The target was a Bacteroidota protein annotated as containing the N-terminal domain of a type I restriction enzyme R subunit.

Target sequence: MIAIDFLGNSLQLRKHEGKTQVYDTVRRKWIALTPEEHVRQYLLQYLINTLQYPPSLIAVEKQIKLGSLAKRFDIVVYNREEHSPWLLAECKAPDVDINNNTLNQLLQYHNSLQCRYWLLCNGREAFCADASDTANIKWLETLPAYNG

The binder was a nanobody, numbered here sequentially along its chain.

Starting design: QVQLVESGGGSVQAGGSLRLSCAASGYTLSTVTVGWFRQAPGKEREGVAALNTVDGTTYYADSVKGRFTVSLDNAKNTVYLQMNSLKPEDTALYYCAALVGLTSRGLDEKYYSYWGQGTQVTVSA

The two are predicted to dock like this:
Amino acid sequence: MIAIDFLGNSLQLRKHEGKTQVYDTVRRKWIALTPEEHVRQYLLQYLINTLQYPPSLIAVEKQIKLGSLAKRFDIVVYNREEHSPWLLAECKAPDVDINNNTLNQLLQYHNSLQCRYWLLCNGREAFCADASDTANIKWLETLPAYNG
Amino acid sequence: QVQLVESGGGSVQAGGSLRLSCAASGYTLSTVTVGWFRQAPGKEREGVAALNTVDGTTYYADSVKGRFTVSLDNAKNTVYLQMNSLKPEDTALYYCAALVGLTSRGLDEKYYSYWGQGTQVTVSA
């Protein structure tokens, strides 16, 4: 399990017609603030501002094609040269319990997608796997430095 | 570093009132869920009141409904717990806690990641 200090970064919020919205700096738009979106946006700012992941290599709610099938991931961080996924992240609302088995099931289901790092987060807990060898998953104690 | 600091505790006679404050440094309370918890000697810590600072939803334990009110002062980045009609059974160490995100389980301490040191409230018969 990884400790992430999400509150070290701020979000841009506004009220629009009685609803709270958050500004997504990657997609450059205001979006509805839900429990899961709240976690996703804090994680996004942590990756960019705290870990210095390059924003131009990050996509949010991005569809990744797997042959004739497609899967949308909450956050995708790309390799610089290959434009292939380097880290894939899924976010859950804080009320949803997660563990490393939850993340392992996700990455094994998508094992044809060659992505090194897999991240699962609910704003309370975070799990990150190095899936260079999907038969021998390495559970990380810290998020990786960007080296894609 | 995110820090939460409670204040406003003290001694009061039954029927009295106190207002607790939870001030945050290092982040804005208007983007989180804030909870108040208490622990009496020899008892487990329990949720008392919570405020979702984004949509204004509040949660109260049955034992304090109608007597306690949670609120946010955005300008001071402070959450308050107004405690009226205090009873001796309200005597406890009171904690402020915060969660990144929103929860419908605002009185369940397992969802809270950031905790203050606590402030003592003592209610005499």

The target site comprised an N-terminal stretch including Phe6, Leu7 and Leu13, a helix bearing Pro35, His38 and Tyr42, and loops carrying Pro94, Asp95, Asp97, Gly123 and Arg124. All structures and binding outcomes were computed predictions, not measurements. Each variant was built on and compared with the incumbent, the best design up to that point. Substitutions below refer to the binder, and their contact partners to the target.

Tyr111→Phe + Ser113→Phe altered CDR3, where the tyrosine lay against Pro94, Asp95 and Arg124 and the serine grazed Gly123 and Arg124. The variant was predicted to bind about as well as the starting design, which was retained. Phe111 kept the tyrosine's partners and Phe113 reached Ala3, suggesting that the tyrosine hydroxyl was dispensable.

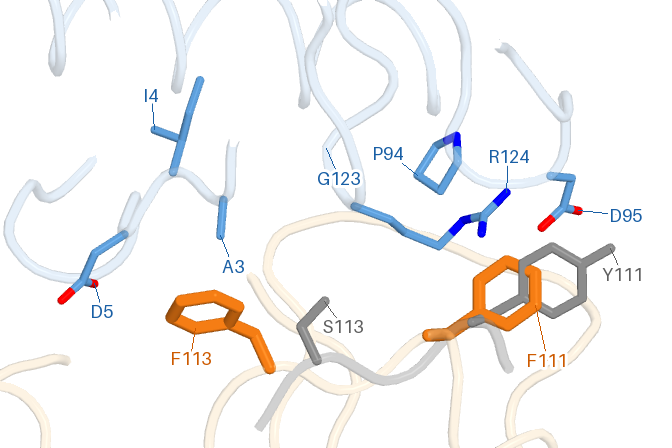
Tyr111→Phe + Ser113→Phe, with old side chains in gray, new ones in orange and target residues, including Ala3, Pro94, Asp95 and Arg124, in blue. Only one of the repeated predictions is pictured each time, with dashes for its possible hydrogen bonds; the description keeps to bonds found in a majority of the models.

Tyr111→Glu replaced the same ring beside Pro94, Asp95 and Arg124. With it in place, predicted binding fell sharply. The complex could not be modelled reliably, so new contacts were unknown, but losing the ring and bringing negative charge near Asp95 were plausible causes.

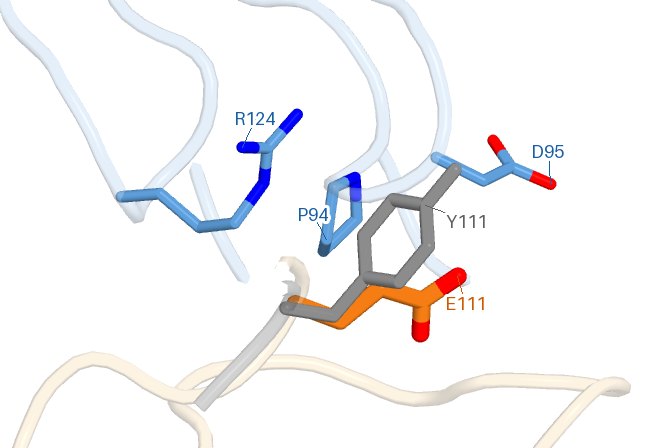
Tyr111→Glu with target Pro94, Asp95 and Arg124.

Leu99→Met + Val100→Ile changed CDR3 residues that contacted Pro94 and Arg124 (Leu99) and Phe6, Leu7 and Tyr42 (Val100). The pair was a predicted improvement and became the incumbent. Met99 kept only Pro94, while Ile100 added Gly123 to the valine's partners. Fuller hydrophobic packing may have outweighed the loss of hydrogen bonding between binder Ser104 and Asp95, although neither substitution was tested alone.

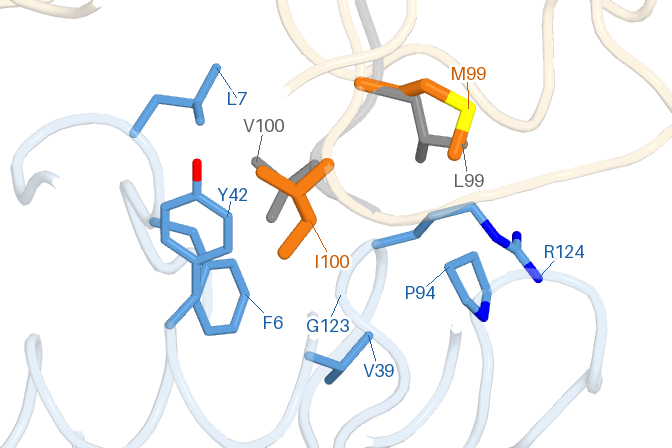
Leu99→Met + Val100→Ile with target Phe6, Leu7, Tyr42, Pro94 and Gly123.

Gly101→Thr + Lys110→Ser replaced a CDR3 glycine in marginal contact with His38 and Pro94 and a lysine salt-bridged to Asp97. On this prediction, the pair would weaken binding. Thr101 rested on Pro94, and Ser110 only brushed Arg124. Either the lost salt bridge or the added bulk at position 101 could have been responsible.

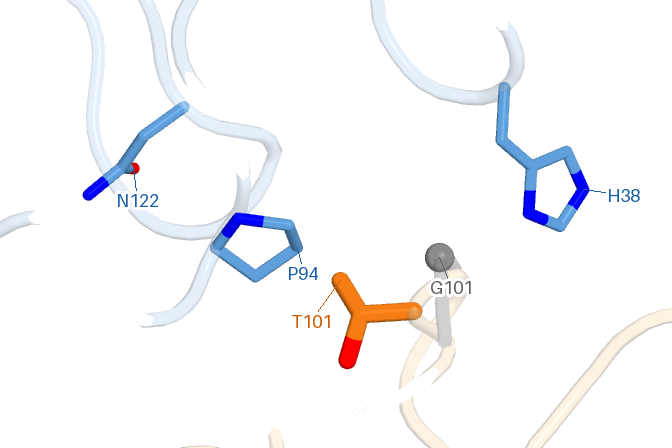
Gly101→Thr with target His38, Pro94 and Asn122.

Ser113→Lys lengthened a side chain that scarcely reached Gly123 and Arg124. Relative to the incumbent, predicted binding was essentially unchanged, and the lysine was not kept. It hydrogen-bonded to the Ile4 backbone and lay along Arg124, whose like charge may have offset any gain.

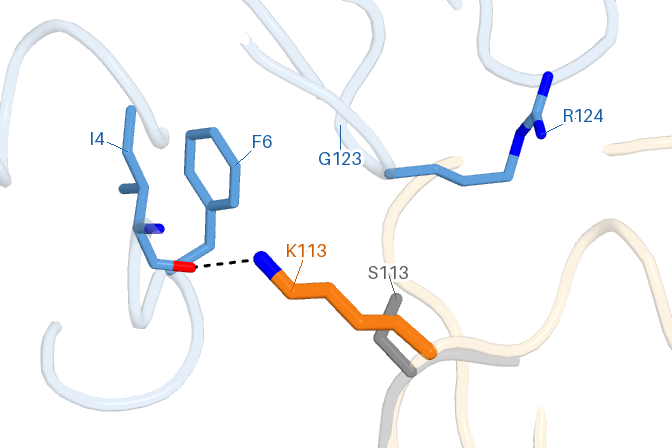
Ser113→Lys with target Ile4, Gly123 and Arg124.

Thr31→Gln altered a CDR1 residue that touched Leu13 and hydrogen-bonded to Tyr42 and, through its backbone, to His38. The variant was a stronger predicted binder and became the incumbent. Gln31 preserved these interactions while adding packing against Leu11 and a hydrogen bond to its backbone. The longer reach of its amide probably explained the gain.

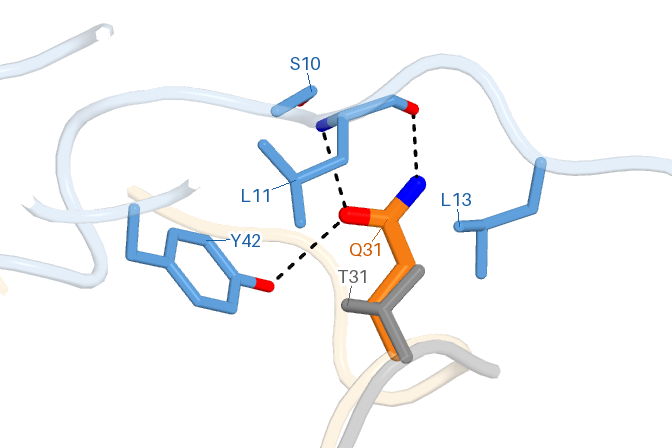
Thr31→Gln with target Leu11, Leu13 and Tyr42.

Gln31→Ser + Ile100→Val shortened the side chains that reached Leu11 and Gly123, respectively. With both in place, predicted binding fell. Ser31 still hydrogen-bonded to His38 and Tyr42 but lost Leu11, and Val100 lost Gly123. New contacts from binder Tyr27 to Asn9 and Tyr42 apparently did not compensate for the reduced reach.

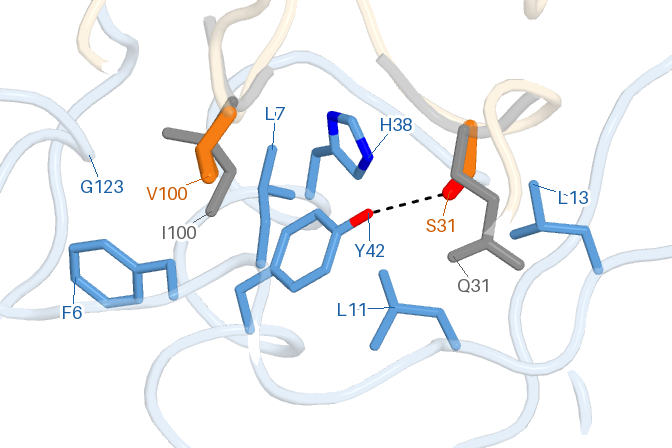
Gln31→Ser + Ile100→Val with target Leu7, Leu11, Tyr42 and Gly123.

Gly26→Arg + Ile100→Phe changed a CDR1 glycine at the fringe of Leu7 and Gly8, along with the isoleucine set among Phe6, Leu7, Tyr42 and Gly123. The pair was a setback for predicted binding. Arg26 only skimmed Leu7, while Phe100 lost Leu7 and Gly123. The flat ring may have fitted less well than a branched chain, but its effect was not isolated.

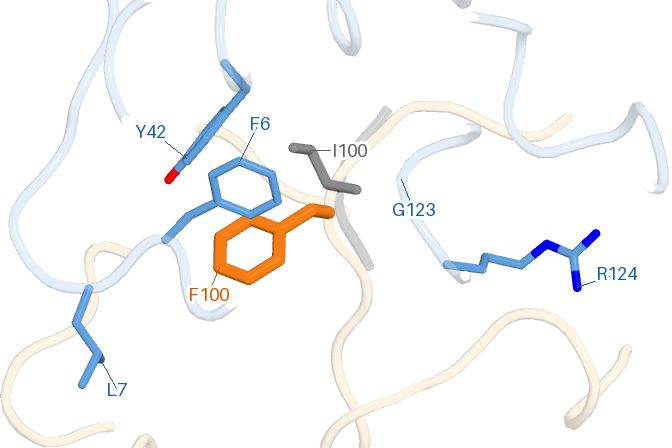
Ile100→Phe with target Phe6, Leu7, Tyr42 and Gly123.

Val32→Tyr enlarged a CDR1 residue then in slight contact with Leu7 and Tyr42. The model indicated that it would make binding weaker. Tyr32 packed against both and hydrogen-bonded to the backbone of Leu7 and Asn9, so the contacts did not explain the decline.

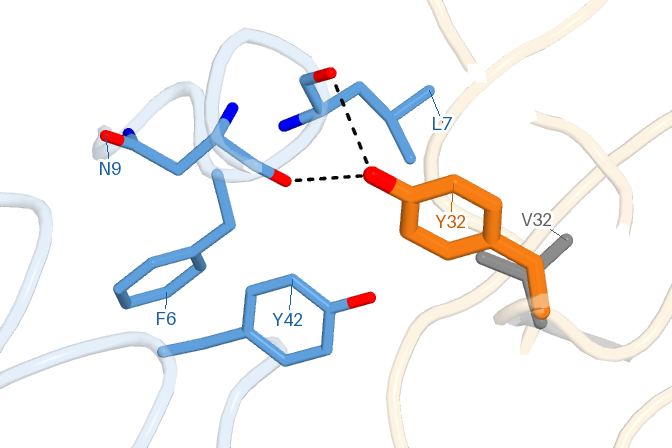
Val32→Tyr with target Leu7, Asn9 and Tyr42.

Val54→Arg introduced a long, charged side chain into CDR2, where valine rested on Thr20. Predicted binding deteriorated greatly. Arg54 reached Leu13, Leu33 and His38, hydrogen-bonding to the histidine, while binder Leu102 lost His38 and binder Thr103 lost its hydrogen bond to Asp95. The arginine probably intruded on a largely nonpolar surface and disturbed CDR3.

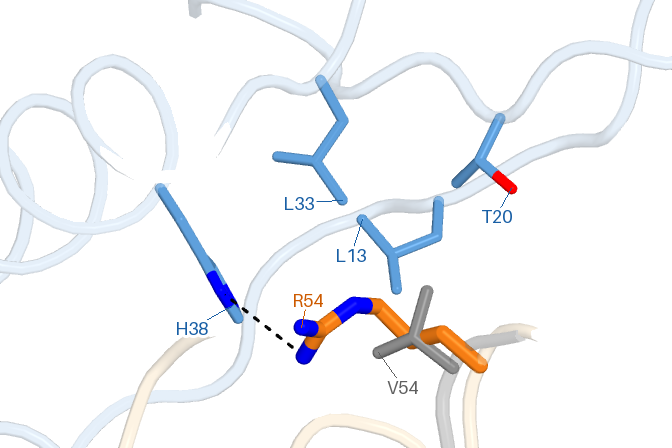
Val54→Arg with target Leu13, Thr20, Leu33 and His38.

Tyr27→Val + Ser113→Asp replaced a CDR1 ring lying on Leu7 and the serine near Gly123 and Arg124. The variant was a weaker predicted binder than the incumbent. Val27 still touched Leu7, and Asp113 met Arg124 without forming a salt bridge. Reduced coverage of Leu7 was one possible cause, although the aspartate could also have contributed.

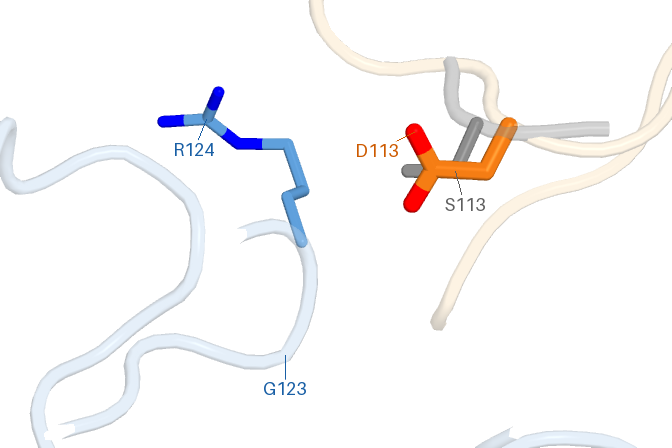
Ser113→Asp with target Gly123 and Arg124.

Tyr114→Leu altered a CDR3 residue that packed against Leu7 and hydrogen-bonded to the backbone of Ile4 and Phe6. With leucine in place, predicted binding dropped. The Leu7 contact survived but the hydrogen bonds did not, suggesting that hydrophobic contact alone was insufficient here.

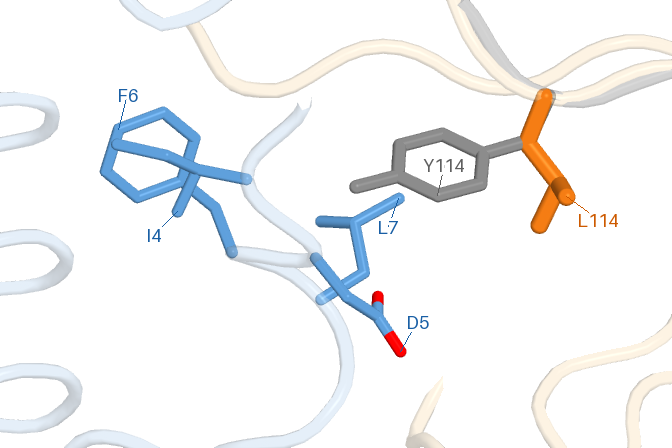
Tyr114→Leu with target Ile4, Phe6 and Leu7.

Thr103→Ile + Gly106→Ser changed a CDR3 threonine hydrogen-bonded to Asp95 and a glycine with no persistent target contact. The pair was a large improvement for predicted binding and became the incumbent. Ile103 packed against Pro35, Pro94 and Asp95, while Ser106 stayed clear of the target. Covering the nonpolar proline rings may have been worth more than the hydrogen bond, though an effect of the serine on loop shape could not be excluded.

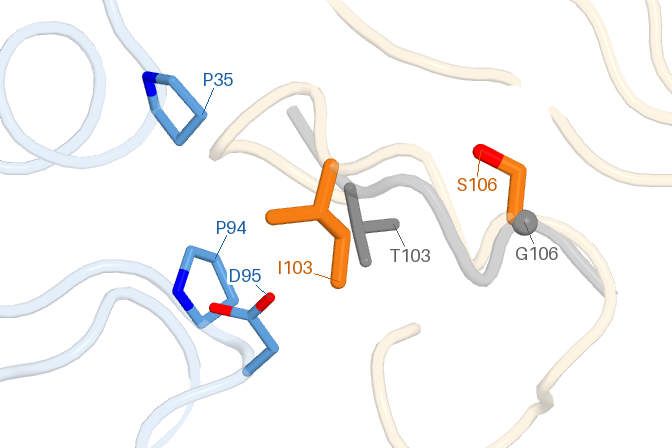
Thr103→Ile + Gly106→Ser with target Pro35, Pro94 and Asp95.

Gly101→Leu added a side chain where the binder backbone now hydrogen-bonded to His38. On this prediction, it would make binding much weaker. Leu101 contacted Val39, Tyr42, Pro94 and Gly123, but binder Gln31 lost Ser10, Leu11 and its backbone bond to His38. The added bulk probably displaced the neighboring loop, consistent with the earlier decline of the Thr101 variant.

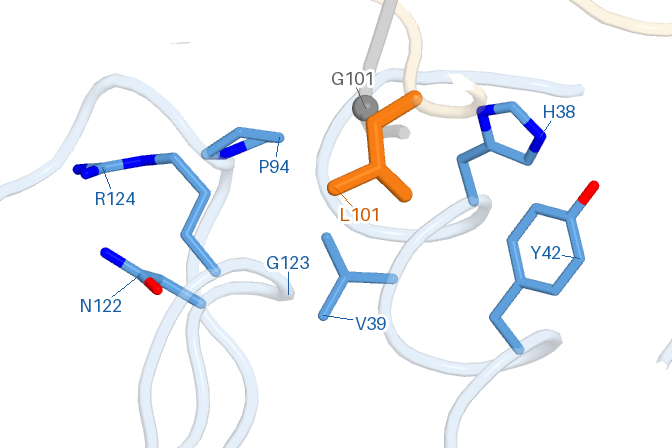
Gly101→Leu with target His38, Val39, Tyr42, Pro94 and Gly123.

Leu102→Val + Ile103→Arg replaced CDR3 residues covering Leu33 and His38 (Leu102) and Pro35, Pro94 and Asp95 (Ile103). Relative to the incumbent, predicted binding deteriorated. Val102 shifted to Pro94 and Asp95, Arg103 merely grazed Pro35, and binder Ile100 lost Phe6 and Gly123. The pair appeared to disrupt the loop's hydrophobic fit without gaining a salt bridge to Asp95.

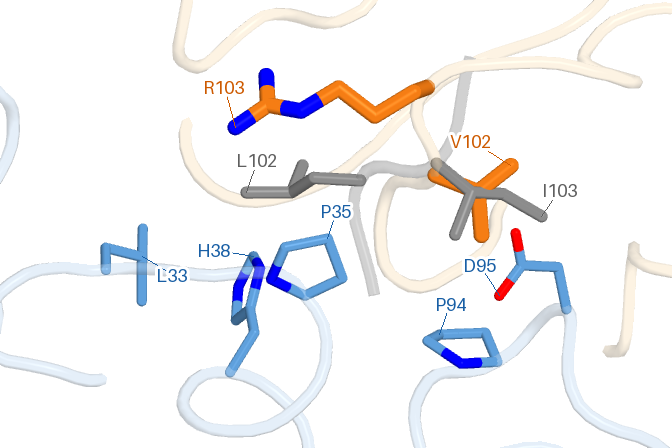
Leu102→Val + Ile103→Arg with target Leu33, Pro35, His38, Pro94 and Asp95.

The best design overall carried Thr31→Gln + Leu99→Met + Val100→Ile + Thr103→Ile + Gly106→Ser. It was predicted to bind far better than the starting design, and its interface was modelled with confidence.

Final design: QVQLVESGGGSVQAGGSLRLSCAASGYTLSQVTVGWFRQAPGKEREGVAALNTVDGTTYYADSVKGRFTVSLDNAKNTVYLQMNSLKPEDTALYYCAAMIGLISRSLDEKYYSYWGQGTQVTVSA

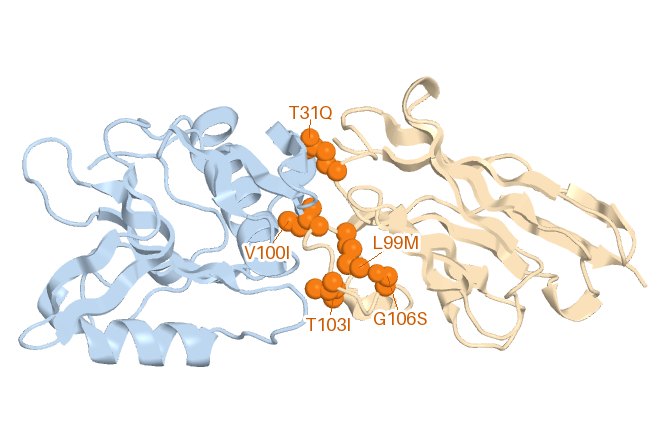
The final complex, with the target in pale blue, the binder in pale orange and side chains differing from the start as orange spheres.

Overall, the predictions favored a closely fitted, aliphatic CDR3: Ile100 among target Phe6, Leu7 and Tyr42, Leu102 on Leu33 and His38, and Ile103 across Pro35 and Pro94, with glycine preserved at position 101. Around this core, they favored a long polar side chain at 31 to reach the target's Leu11 backbone, a small nonpolar one at 54, an aromatic ring at 111 and a hydrogen-bonding tyrosine at 114. Binder Tyr27, on Leu7, and Lys110, paired with Asp97, also appeared worth keeping, although these preferences, like those at 100, 102 and 103, rested on combined substitutions.

The predictions disfavored added bulk at binder positions 32 and 101, arginine at 54 and glutamate at 111, and showed no benefit from the changes tried at 113. Additional contacts often accompanied weaker predicted binding, so the site appeared to reward side chains that extended the interface without displacing their neighbors.